The target was a MarR family transcriptional regulator from Actinomycetes.

Target sequence: MVEAPYNVYVIKQLELVIRPRFIEICATADMTAPQYTALTVLRRRPGITSSELARRSFVRAQTMATTLEPLLDGGLIRREPDPTNARRKLLYITDDGVETIARLSGPINDLERMITDGFSPEERAQFCNLLRRSRSNLAAAQLPSSTDDGT

Starting minibinder sequence: MTPKEEFKDTVRKMASNVEILIRRGDEEWAWAVLQAAYMEIEENEQYASPEVKENIFRAVDAFDDDLGAVIRYLRRLVRAL

The predicted pose of the binder on its target:
């Protein structure tokens, strides 16, 4: 039996095998993973600013600008003045953008199912719940140096 | 604790950790915890007031530009829990 830190190693290894598959899927449409995420957010929430998109995509605002430029240049999104405030620009996914994420949805769904392949329905639901609980446990846990003066 | 009280306690601890990590200069870790707080609130929207939602959005938005503002938004968020 592996003592510790077994979960630390397995979680890292899991991320290492997921990441290149996700990147490769996105690359079939000449896009990065953050670009795919931005398109999916705009599909659900058209007519938002780049700041709003960054917030909903978990991308820092500085990174969102460089994420968006190739999407604009490639015609997958467009930017238009806000009719109620001409100083604001609103982002919209284009028909080409919708078609692009629709083309990737099958491979993305396949990747998601691969993670839980062979799981029962109960195991699949609990896997998701336990992952979320683990994230919350670590994010809320007392920091290692909070008392830093153990001397 | 009730699920709502558990949510509030969890978010409060996350916000405290973000502030501590910012003050230590550990930006990458602070960002990860801030993202976790955002997800916690989104997954439990039924327990989050409009003010809580607004302040987590503002904290995420300010992270690249003004870490002092992040701390202030998180303190407002905690007061609104």
């Amino acid at each position: 039996m592996v003592e510790a830190p077994y979960n630390v190693y397995v979680i890292k290894q899991l991320e290492l095998v997921i990441r290149p598959r996700f990147i490769e899927i996105c690359a079939t449409a000449d896009m990065t993973a953050p670009q795919y995420t931005a398109l999916t957010v705009l599909r659900r929430r058209p007519g938002i600013t780049s700041s709003e998109l960054a917030r909903r995509s978990f991308v820092r605002a500085q990174t969102m600008a460089t994420t968006l430029e190739p999407l604009l240049d490639g015609g997958l999104i467009r930017r238009e003045p806000d009719p109620t405030n001409a100083r604001r620009k609103l982002l919209y996914i284009t028909d080409d953008g919708v078609e692009t994420i629709a083309r990737l949805s099958g491979p993305i769904n396949d990747l998601e199912r691969m993670i839980t392949d062979g799981f029962s329905p109960e195991e699949r639901a609990q896997f998701c719940n336990l992952l979320r609980r683990s994230r919350s446990n670590l994010a809320a846990a007392q920091l290692p140096s909070s008392t830093d003066d153990g001397t | 604790m009730t699920p709502k009280e558990e949510f509030k306690d969890t978010v409060r601890k996350m916000a405290s950790n973000v502030e501590i990590l910012i003050r230590r200069g550990d930006e990458e870790w602070a960002w990860a915890v801030l993202q976790a707080a955002y997800m916690e609130i989104e997954e439990n929207e039924q327990y989050a007031s409009p003010e809580v939602k607004e302040n987590i959005f503002r904290a995420v938005d300010a992270f690249d530009d003004d870490l002092g503002a992040v701390i202030r938004y998180l303190r407002r968020l905690v007061r609104a829990l």

All structures and effects on binding described here were a model's predictions, presumably reasonable but never measured.

The first variant, E27S/M39L, changed helix 2 of the binder, where Glu27 formed a salt bridge with the target's Arg60 and Met39 rested against its Phe58. Against the starting design, the initial parent sequence, it was predicted to be about equivalent and was not kept. Ser27 made no lasting contact, while Leu39 reached the target's Phe58 and Arg135. The salt bridge was either dispensable or offset by the added packing.

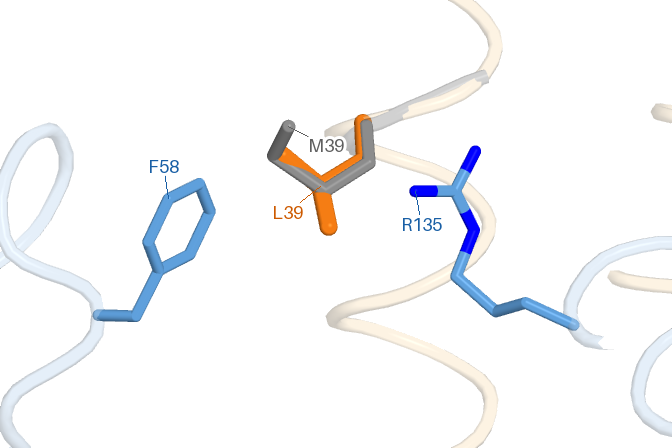
M39L beside the target's Phe58 and Arg135, with the old side chain gray, the new one orange and target residues blue. Only one of the repeated predictions is pictured each time, with dashes for its possible hydrogen bonds; some don't hold up in repeat predictions, and the text doesn't count them.

K13G/Q35E/E43L replaced binder Lys13, which lay against the target's Ala140, Gln35, which grazed its Phe58, and Glu43, which paired with its Arg132 and Arg135. Introduced into the parent sequence, it produced a predicted loss in binding. Glu35 packed against Phe58, but Gly13 and Leu43 scarcely reached the target. Lost contacts, a helix-weakening glycine or a charge beside an aromatic ring could each have contributed.

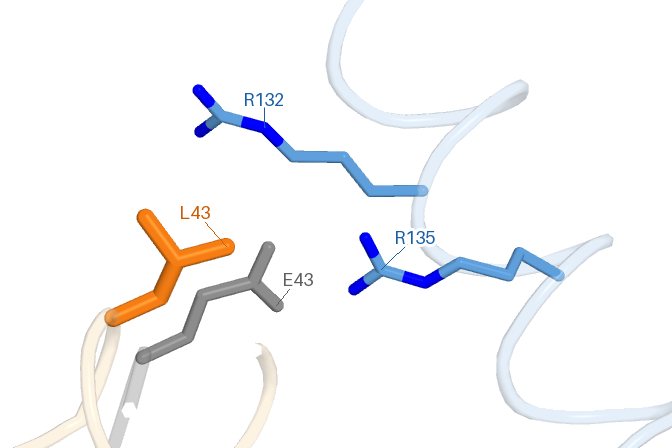
E43L with the target's Arg132 and Arg135.

D26K/F57N altered binder Asp26, a loop residue with no steady target contact, and Phe57, which leaned on the target's Arg55 from helix 3. With it in place, the target was predicted to be engaged better, and this variant became the parent sequence. Asn57 kept the packing and added a hydrogen bond to Arg55, while Lys26 stayed clear of the target. An amide plausibly suited the arginine's polar tip, although neither substitution was tried alone.

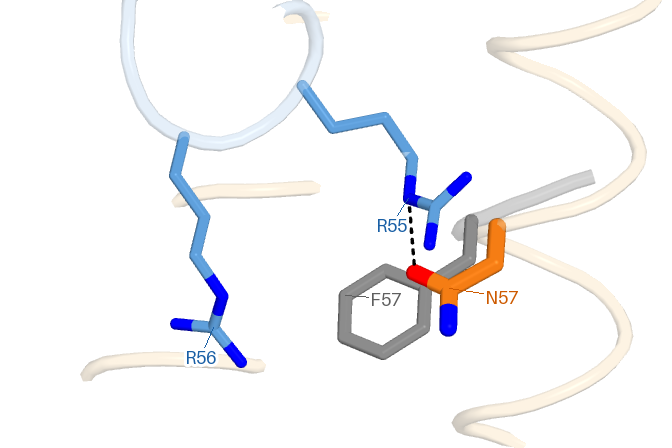
F57N with the target's Arg55 and Arg56.

In T10S/E42Q/F63E, the original binder residues brushed the target's Ser136 and Ala140 (Thr10), formed a salt bridge with its Arg56 (Glu42) and packed against its Arg60 (Phe63). The computed comparison with the parent sequence came out worse. Ser10 remained marginal, Gln42 only skimmed Arg56, and Glu63 paired with Arg60. The new salt bridge apparently did not repay the loss of the old one and of the aromatic packing.

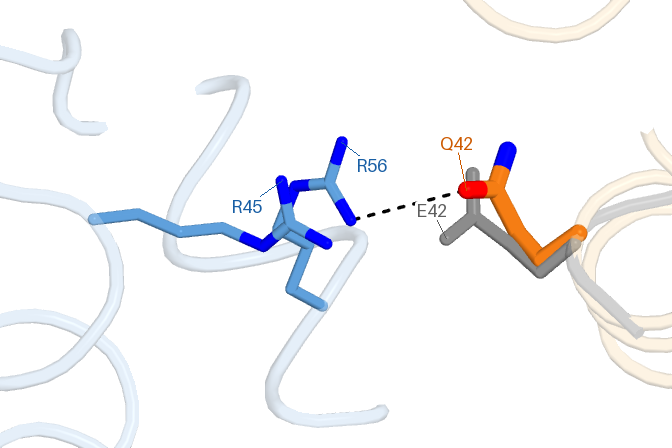
E42Q with the target's Arg45 and Arg56.

R24K/E28Y/E40Y changed binder Arg24, hydrogen-bonded to the backbone of the target's Pro144, Glu28, paired with its Arg60, and Glu40, which bonded to its Arg135 and Ser136. The substitutions produced no net change in predicted binding and were dropped. Lys24 hardly touched Pro144, Tyr28 had no stable partner, and Tyr40 lay against Ser136. The lost polar contacts seemed individually nonessential, unless the tyrosine packing compensated.

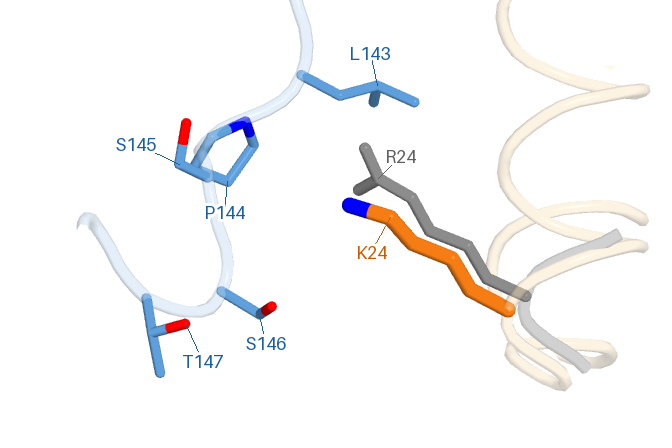
R24K with the target's Leu143 through Thr147.

N17L/E28A/A36V reached binder Asn17 on helix 1, which hydrogen-bonded to the backbone of the target's Ala139 and Ala141 and touched its Leu143. It also replaced Glu28, a partner of the target's Arg60, and Ala36, which sat against its Arg135. The target was engaged worse than by the parent sequence in the prediction. Leu17 and Val36 both packed on Ala139, and Ala28 lost contact. Leucine's side chain cannot hydrogen-bond, a likely cost given that Glu28 had already been replaced without net harm.

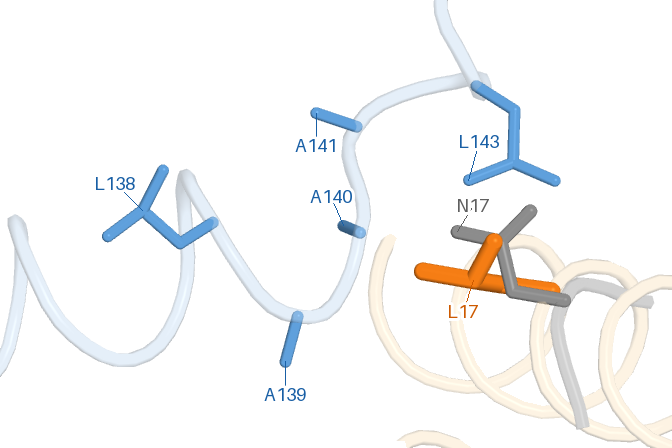
N17L with the target's Leu138 through Ala141 and Leu143.

N17A/E28D/V33L again changed the binder's backbone-bonding Asn17 and salt-bridging Glu28, along with Val33, which rested on the target's Ala139. Relative to the parent sequence, the predicted result was far worse. Ala17 retained only the contact with the target's Leu143, Asp28 barely reached its Arg60, and Leu33 stayed on Ala139. The missing hydrogen bonds probably mattered, and the larger leucine may have fitted poorly.

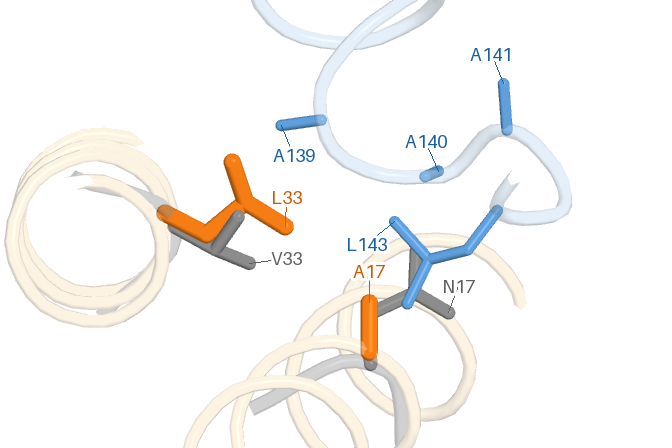
N17A and V33L with the target's Ala139, Ala140, Ala141 and Leu143.

M14Y/D64H replaced binder Met14, which covered the target's Ser136, Ala139 and Ala140, and Asp64, which paired with its Arg60 and hydrogen-bonded to the backbone of its Ala61 and Gln62. Introduced into the parent sequence, the pair produced a large predicted loss in binding. Tyr14 kept the same neighbors, but His64 disengaged, and binder Trp31 and Glu40 lost contacts with Arg60 and Ser136, respectively. Histidine likely could not fill the aspartate's role, though tyrosine's bulk may also have hurt.

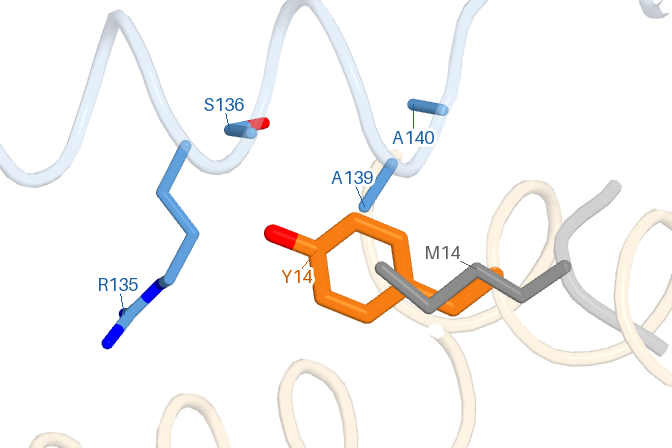
M14Y with the target's Arg135, Ser136, Ala139 and Ala140.

E27Y/Q35E/E40D changed binder Glu27, paired with the target's Arg60, Gln35, at the fringe of its Arg55 and Phe58, and Glu40, bonded to its Arg135 and Ser136. With these in place, modelled engagement was worse than with the parent sequence. Asp40 preserved both interactions, Tyr27 lost contact, and binder Asp64 lost its bond to the target's Ala61. Glu35 again met Phe58 in a losing variant, hinting that a charge there was unwelcome.

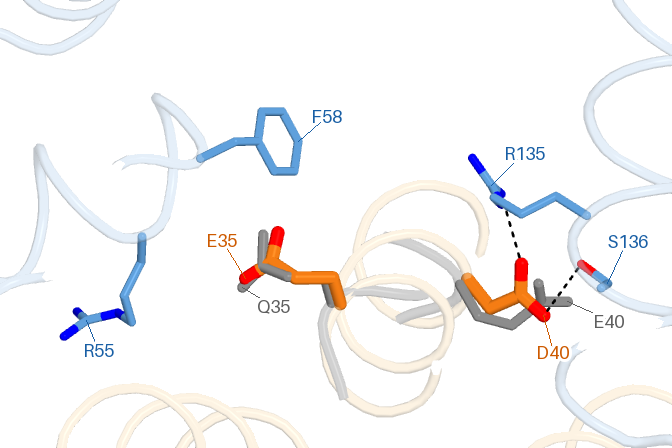
E40D and Q35E with the target's Arg55, Phe58, Arg135 and Ser136.

K26Q/E40Q/D64S altered the binder's noncontacting Lys26, along with Glu40 and Asp64, the salt-bridge partners of the target's Arg135 and Arg60. It was computed to be about equivalent to the parent sequence, which was retained. Both bridges disappeared, but Gln40 and Ser64 hydrogen-bonded to the target's Ser136 and Gln62, and binder Gln35 gained a bond to its Phe58 backbone. Position 64 thus seemed to need a small hydrogen-bonding group more than a charge.

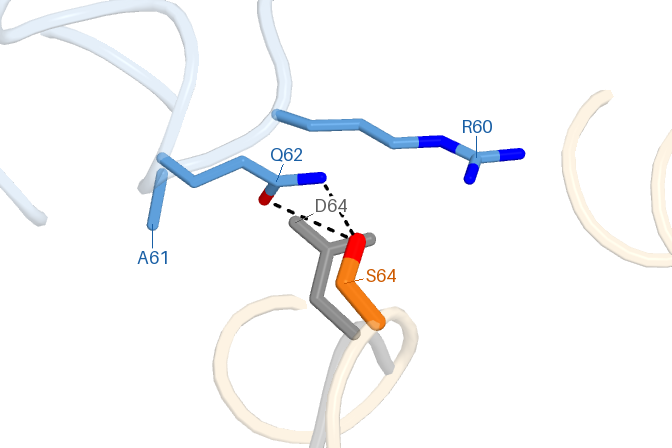
D64S with the target's Arg60, Ala61 and Gln62.

E43R/V60A reversed the charge of binder Glu43, which faced the target's Arg132 and Arg135, and shortened Val60, which touched its Arg55. It produced no net change in expected binding and was set aside. Arg43 packed against Arg132 despite their like charges, Ala60 still met Arg55, and binder Glu40 lost its salt bridge. New packing by binder Trp31 and Met39 may have compensated, but the contacts did not fully explain the tolerance.

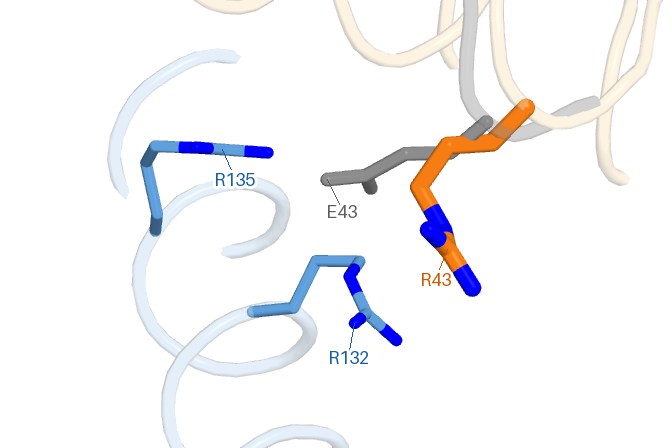
E43R with the target's Arg132 and Arg135.

L21F/E28Q/Q35M replaced binder Leu21, which lay on the target's Leu143, Glu28, paired with its Arg60, and Gln35, at the edge of its Phe58. The target was predicted to be engaged about as well as by the parent sequence, which stayed. Phe21 held Leu143, Gln28 lost contact, and binder Met35 and Tyr38 packed against Phe58. Binder Trp29 slipped off the target's Leu143 and Pro144, so gains and losses may have cancelled.

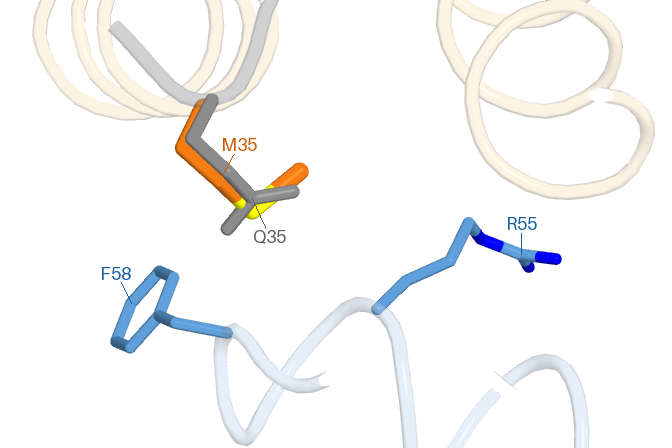
Q35M with the target's Arg55 and Phe58.

I20Y/L21K/Y38M changed binder Ile20 and Leu21, both against the target's Leu143, and Tyr38, against its Arg55. The prediction placed it below the parent sequence. Met38 touched the target's Arg55 and Phe58, but Tyr20 and Lys21 made only glancing contacts, and binder Arg24 and Trp29 lost their hold around its Leu143 and Pro144. The more polar side chains probably spoiled the hydrophobic patch that received this loop.

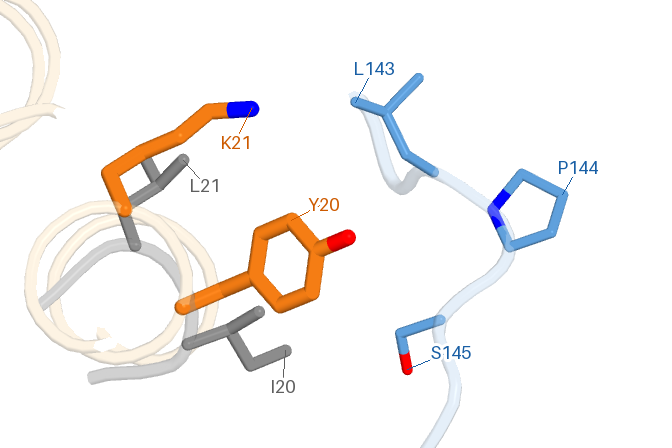
I20Y and L21K with the target's Leu143, Pro144 and Ser145.

M39I/E45P/K53H substituted binder Met39, which touched the target's Phe58, and Glu45 (loop) and Lys53 (helix 3), which had no steady contacts. Introduced together, they produced a predicted gain in binding and were carried forward in the new parent sequence. Ile39 spanned the target's Phe58 and Arg135, and binder Tyr38 also met Phe58, although binder Glu40 lost its salt bridge. Closer packing or a proline-stiffened loop may have helped; Leu39 had reached the same residues without a net gain.

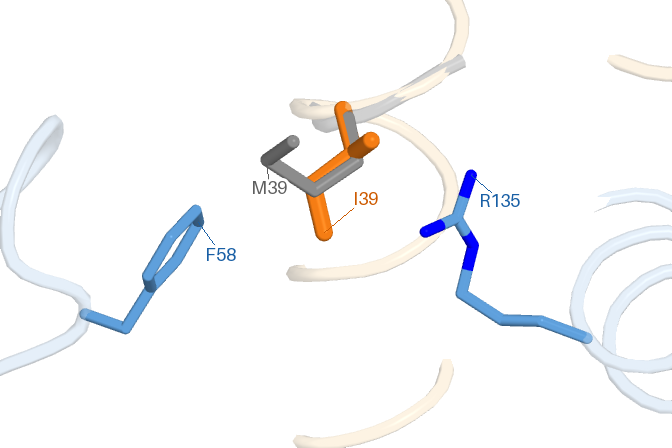
M39I with the target's Phe58 and Arg135.

K13E/L21D put acids at binder Lys13, which rested on the target's Ala140, and Leu21, which rested on its Leu143. With both in place, predicted engagement was far worse than with the parent sequence. Glu13 still touched Ala140, but Asp21 lost contact, binder Asn17 and Ile20 came off Leu143, and binder Arg24 released the target's Pro144. As with lysine, a charge at position 21 likely disrupted the hydrophobic patch.

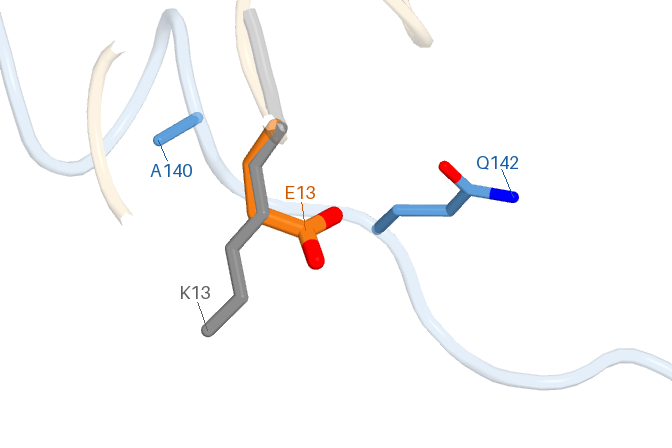
K13E with the target's Ala140 and Gln142.

N17S/E42D/V60Y changed binder Asn17, bonded to the target's Ala139 and Ala141 backbone, Glu42, paired with its Arg56, and Val60, against its Arg55. It compared unfavorably with the parent sequence in the model. Asp42 and Tyr60 kept their partners, but Ser17 only packed on the target's Leu143, and binder Tyr38 left its Phe58. Serine was presumably too short to reproduce the asparagine's hydrogen bonds.

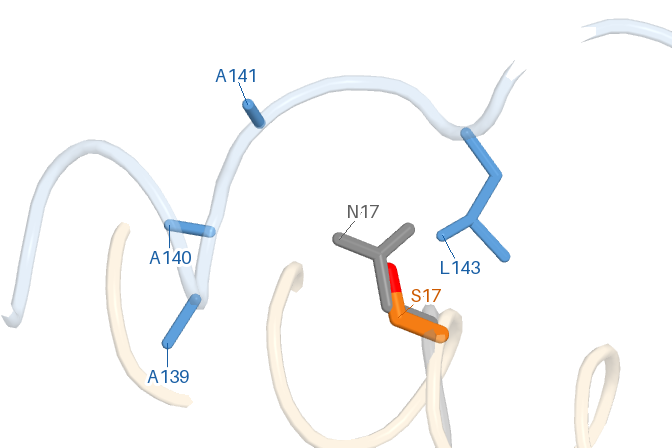
N17S with the target's Ala139, Ala140, Ala141 and Leu143.

K8E/Y47F altered binder Lys8 on helix 1 and Tyr47 in a loop, neither in steady contact with the target. It produced no net change in predicted binding and was not adopted. The new residues also stayed off the interface, which probably explained the tolerance.

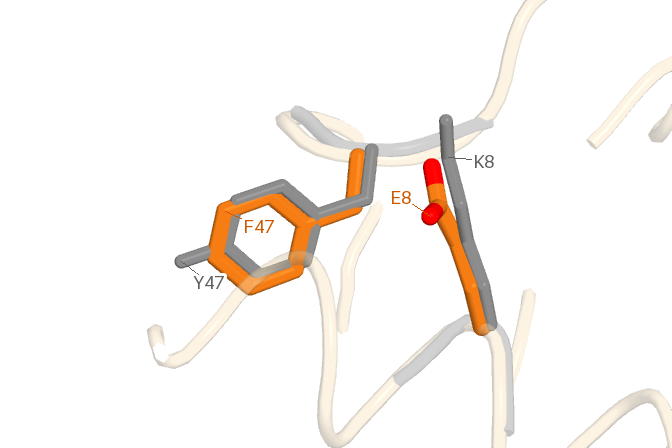
K8E and Y47F, with no target residue close enough to be drawn.

Q35V/I39L/D61E replaced binder Gln35 and Ile39, both against the target's Phe58, and Asp61, which formed a salt bridge with its Arg55. The target was predicted to be engaged worse than by the parent sequence. Val35 and Leu39 kept their packing, but Glu61 lay against the target's Ser51 instead, and binder Glu42 lost its bridge to the target's Arg56. The longer acid may have been unable to hold the same pairing geometry.

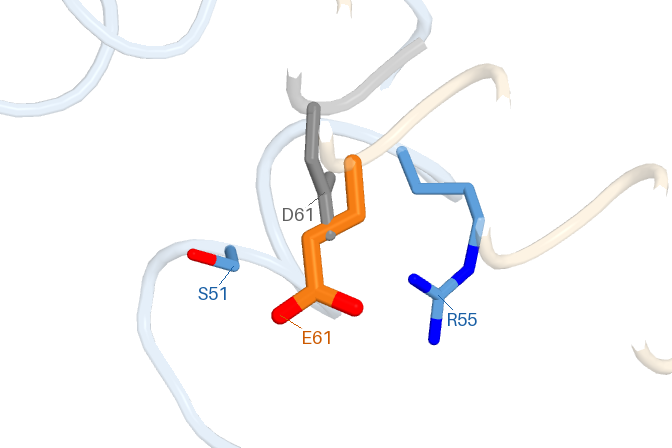
D61E with the target's Ser51 and Arg55.

N17A/E42D/V70A shortened the binder's backbone-bonding Asn17, its Glu42, paired with the target's Arg56, and its noncontacting Val70 on helix 4. Against the parent sequence, the computed outcome was worse. Asp42 kept the salt bridge, but Ala17 retained only packing on the target's Leu143, and binder Tyr38 again left its Phe58. Every variant lacking Asn17 had fared worse, pointing to its hydrogen bonds, although that change was never isolated.

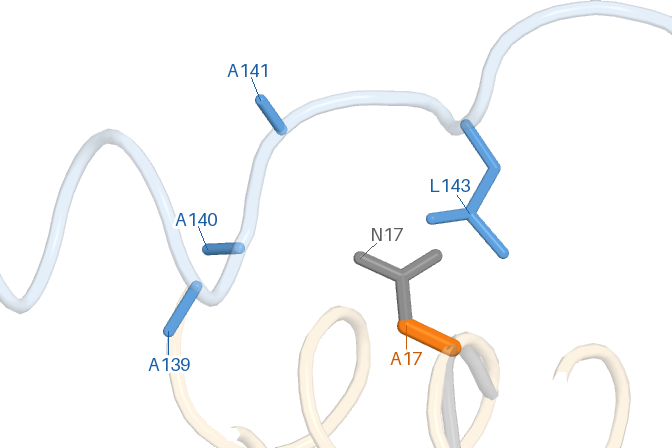
N17A with the target's Ala139, Ala140, Ala141 and Leu143.

The best design carried D26K/M39I/E45P/K53H/F57N. It was predicted to bind far better than the starting design, with a confidently modelled interface.

Final sequence: MTPKEEFKDTVRKMASNVEILIRRGKEEWAWAVLQAAYIEIEENPQYASPEVHENINRAVDAFDDDLGAVIRYLRRLVRAL

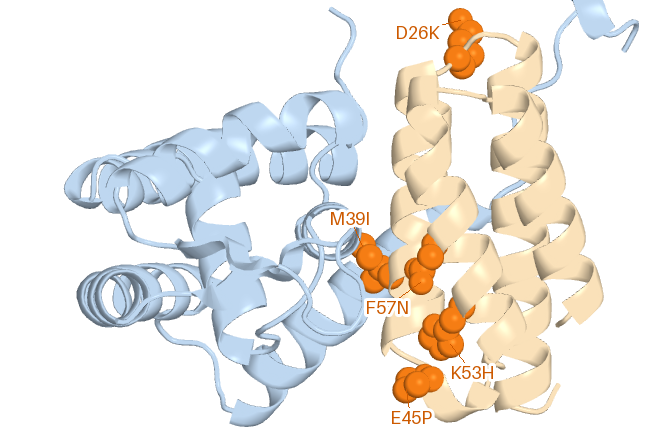
The final complex, with the target pale blue, the binder pale orange and the side chains that differ from the start as orange spheres.

The predictions favored a binder that held two regions of the target. Along the target's Ser136 through Pro144, they favored asparagine at binder position 17 to bond with the backbone, hydrophobic residues at 20 and 21 around Leu143, and retention of Met14, Trp29 and Val33. Along the target's Arg55 through Gln62, they favored binder Asn57 and Asp61 at Arg55, Glu42 at Arg56, Tyr38 and Ile39 at Phe58, Phe63 at Arg60, and aspartate or serine at position 64. The binder's acids at 27, 28, 40 and 43 each appeared replaceable in at least one combination. Since substitutions always came in groups, these preferences remained inferences, as did the things to avoid in the binder: losing Asn17, a charge at 21, glutamate at 35 or 61, and the pairing of Tyr14 with His64.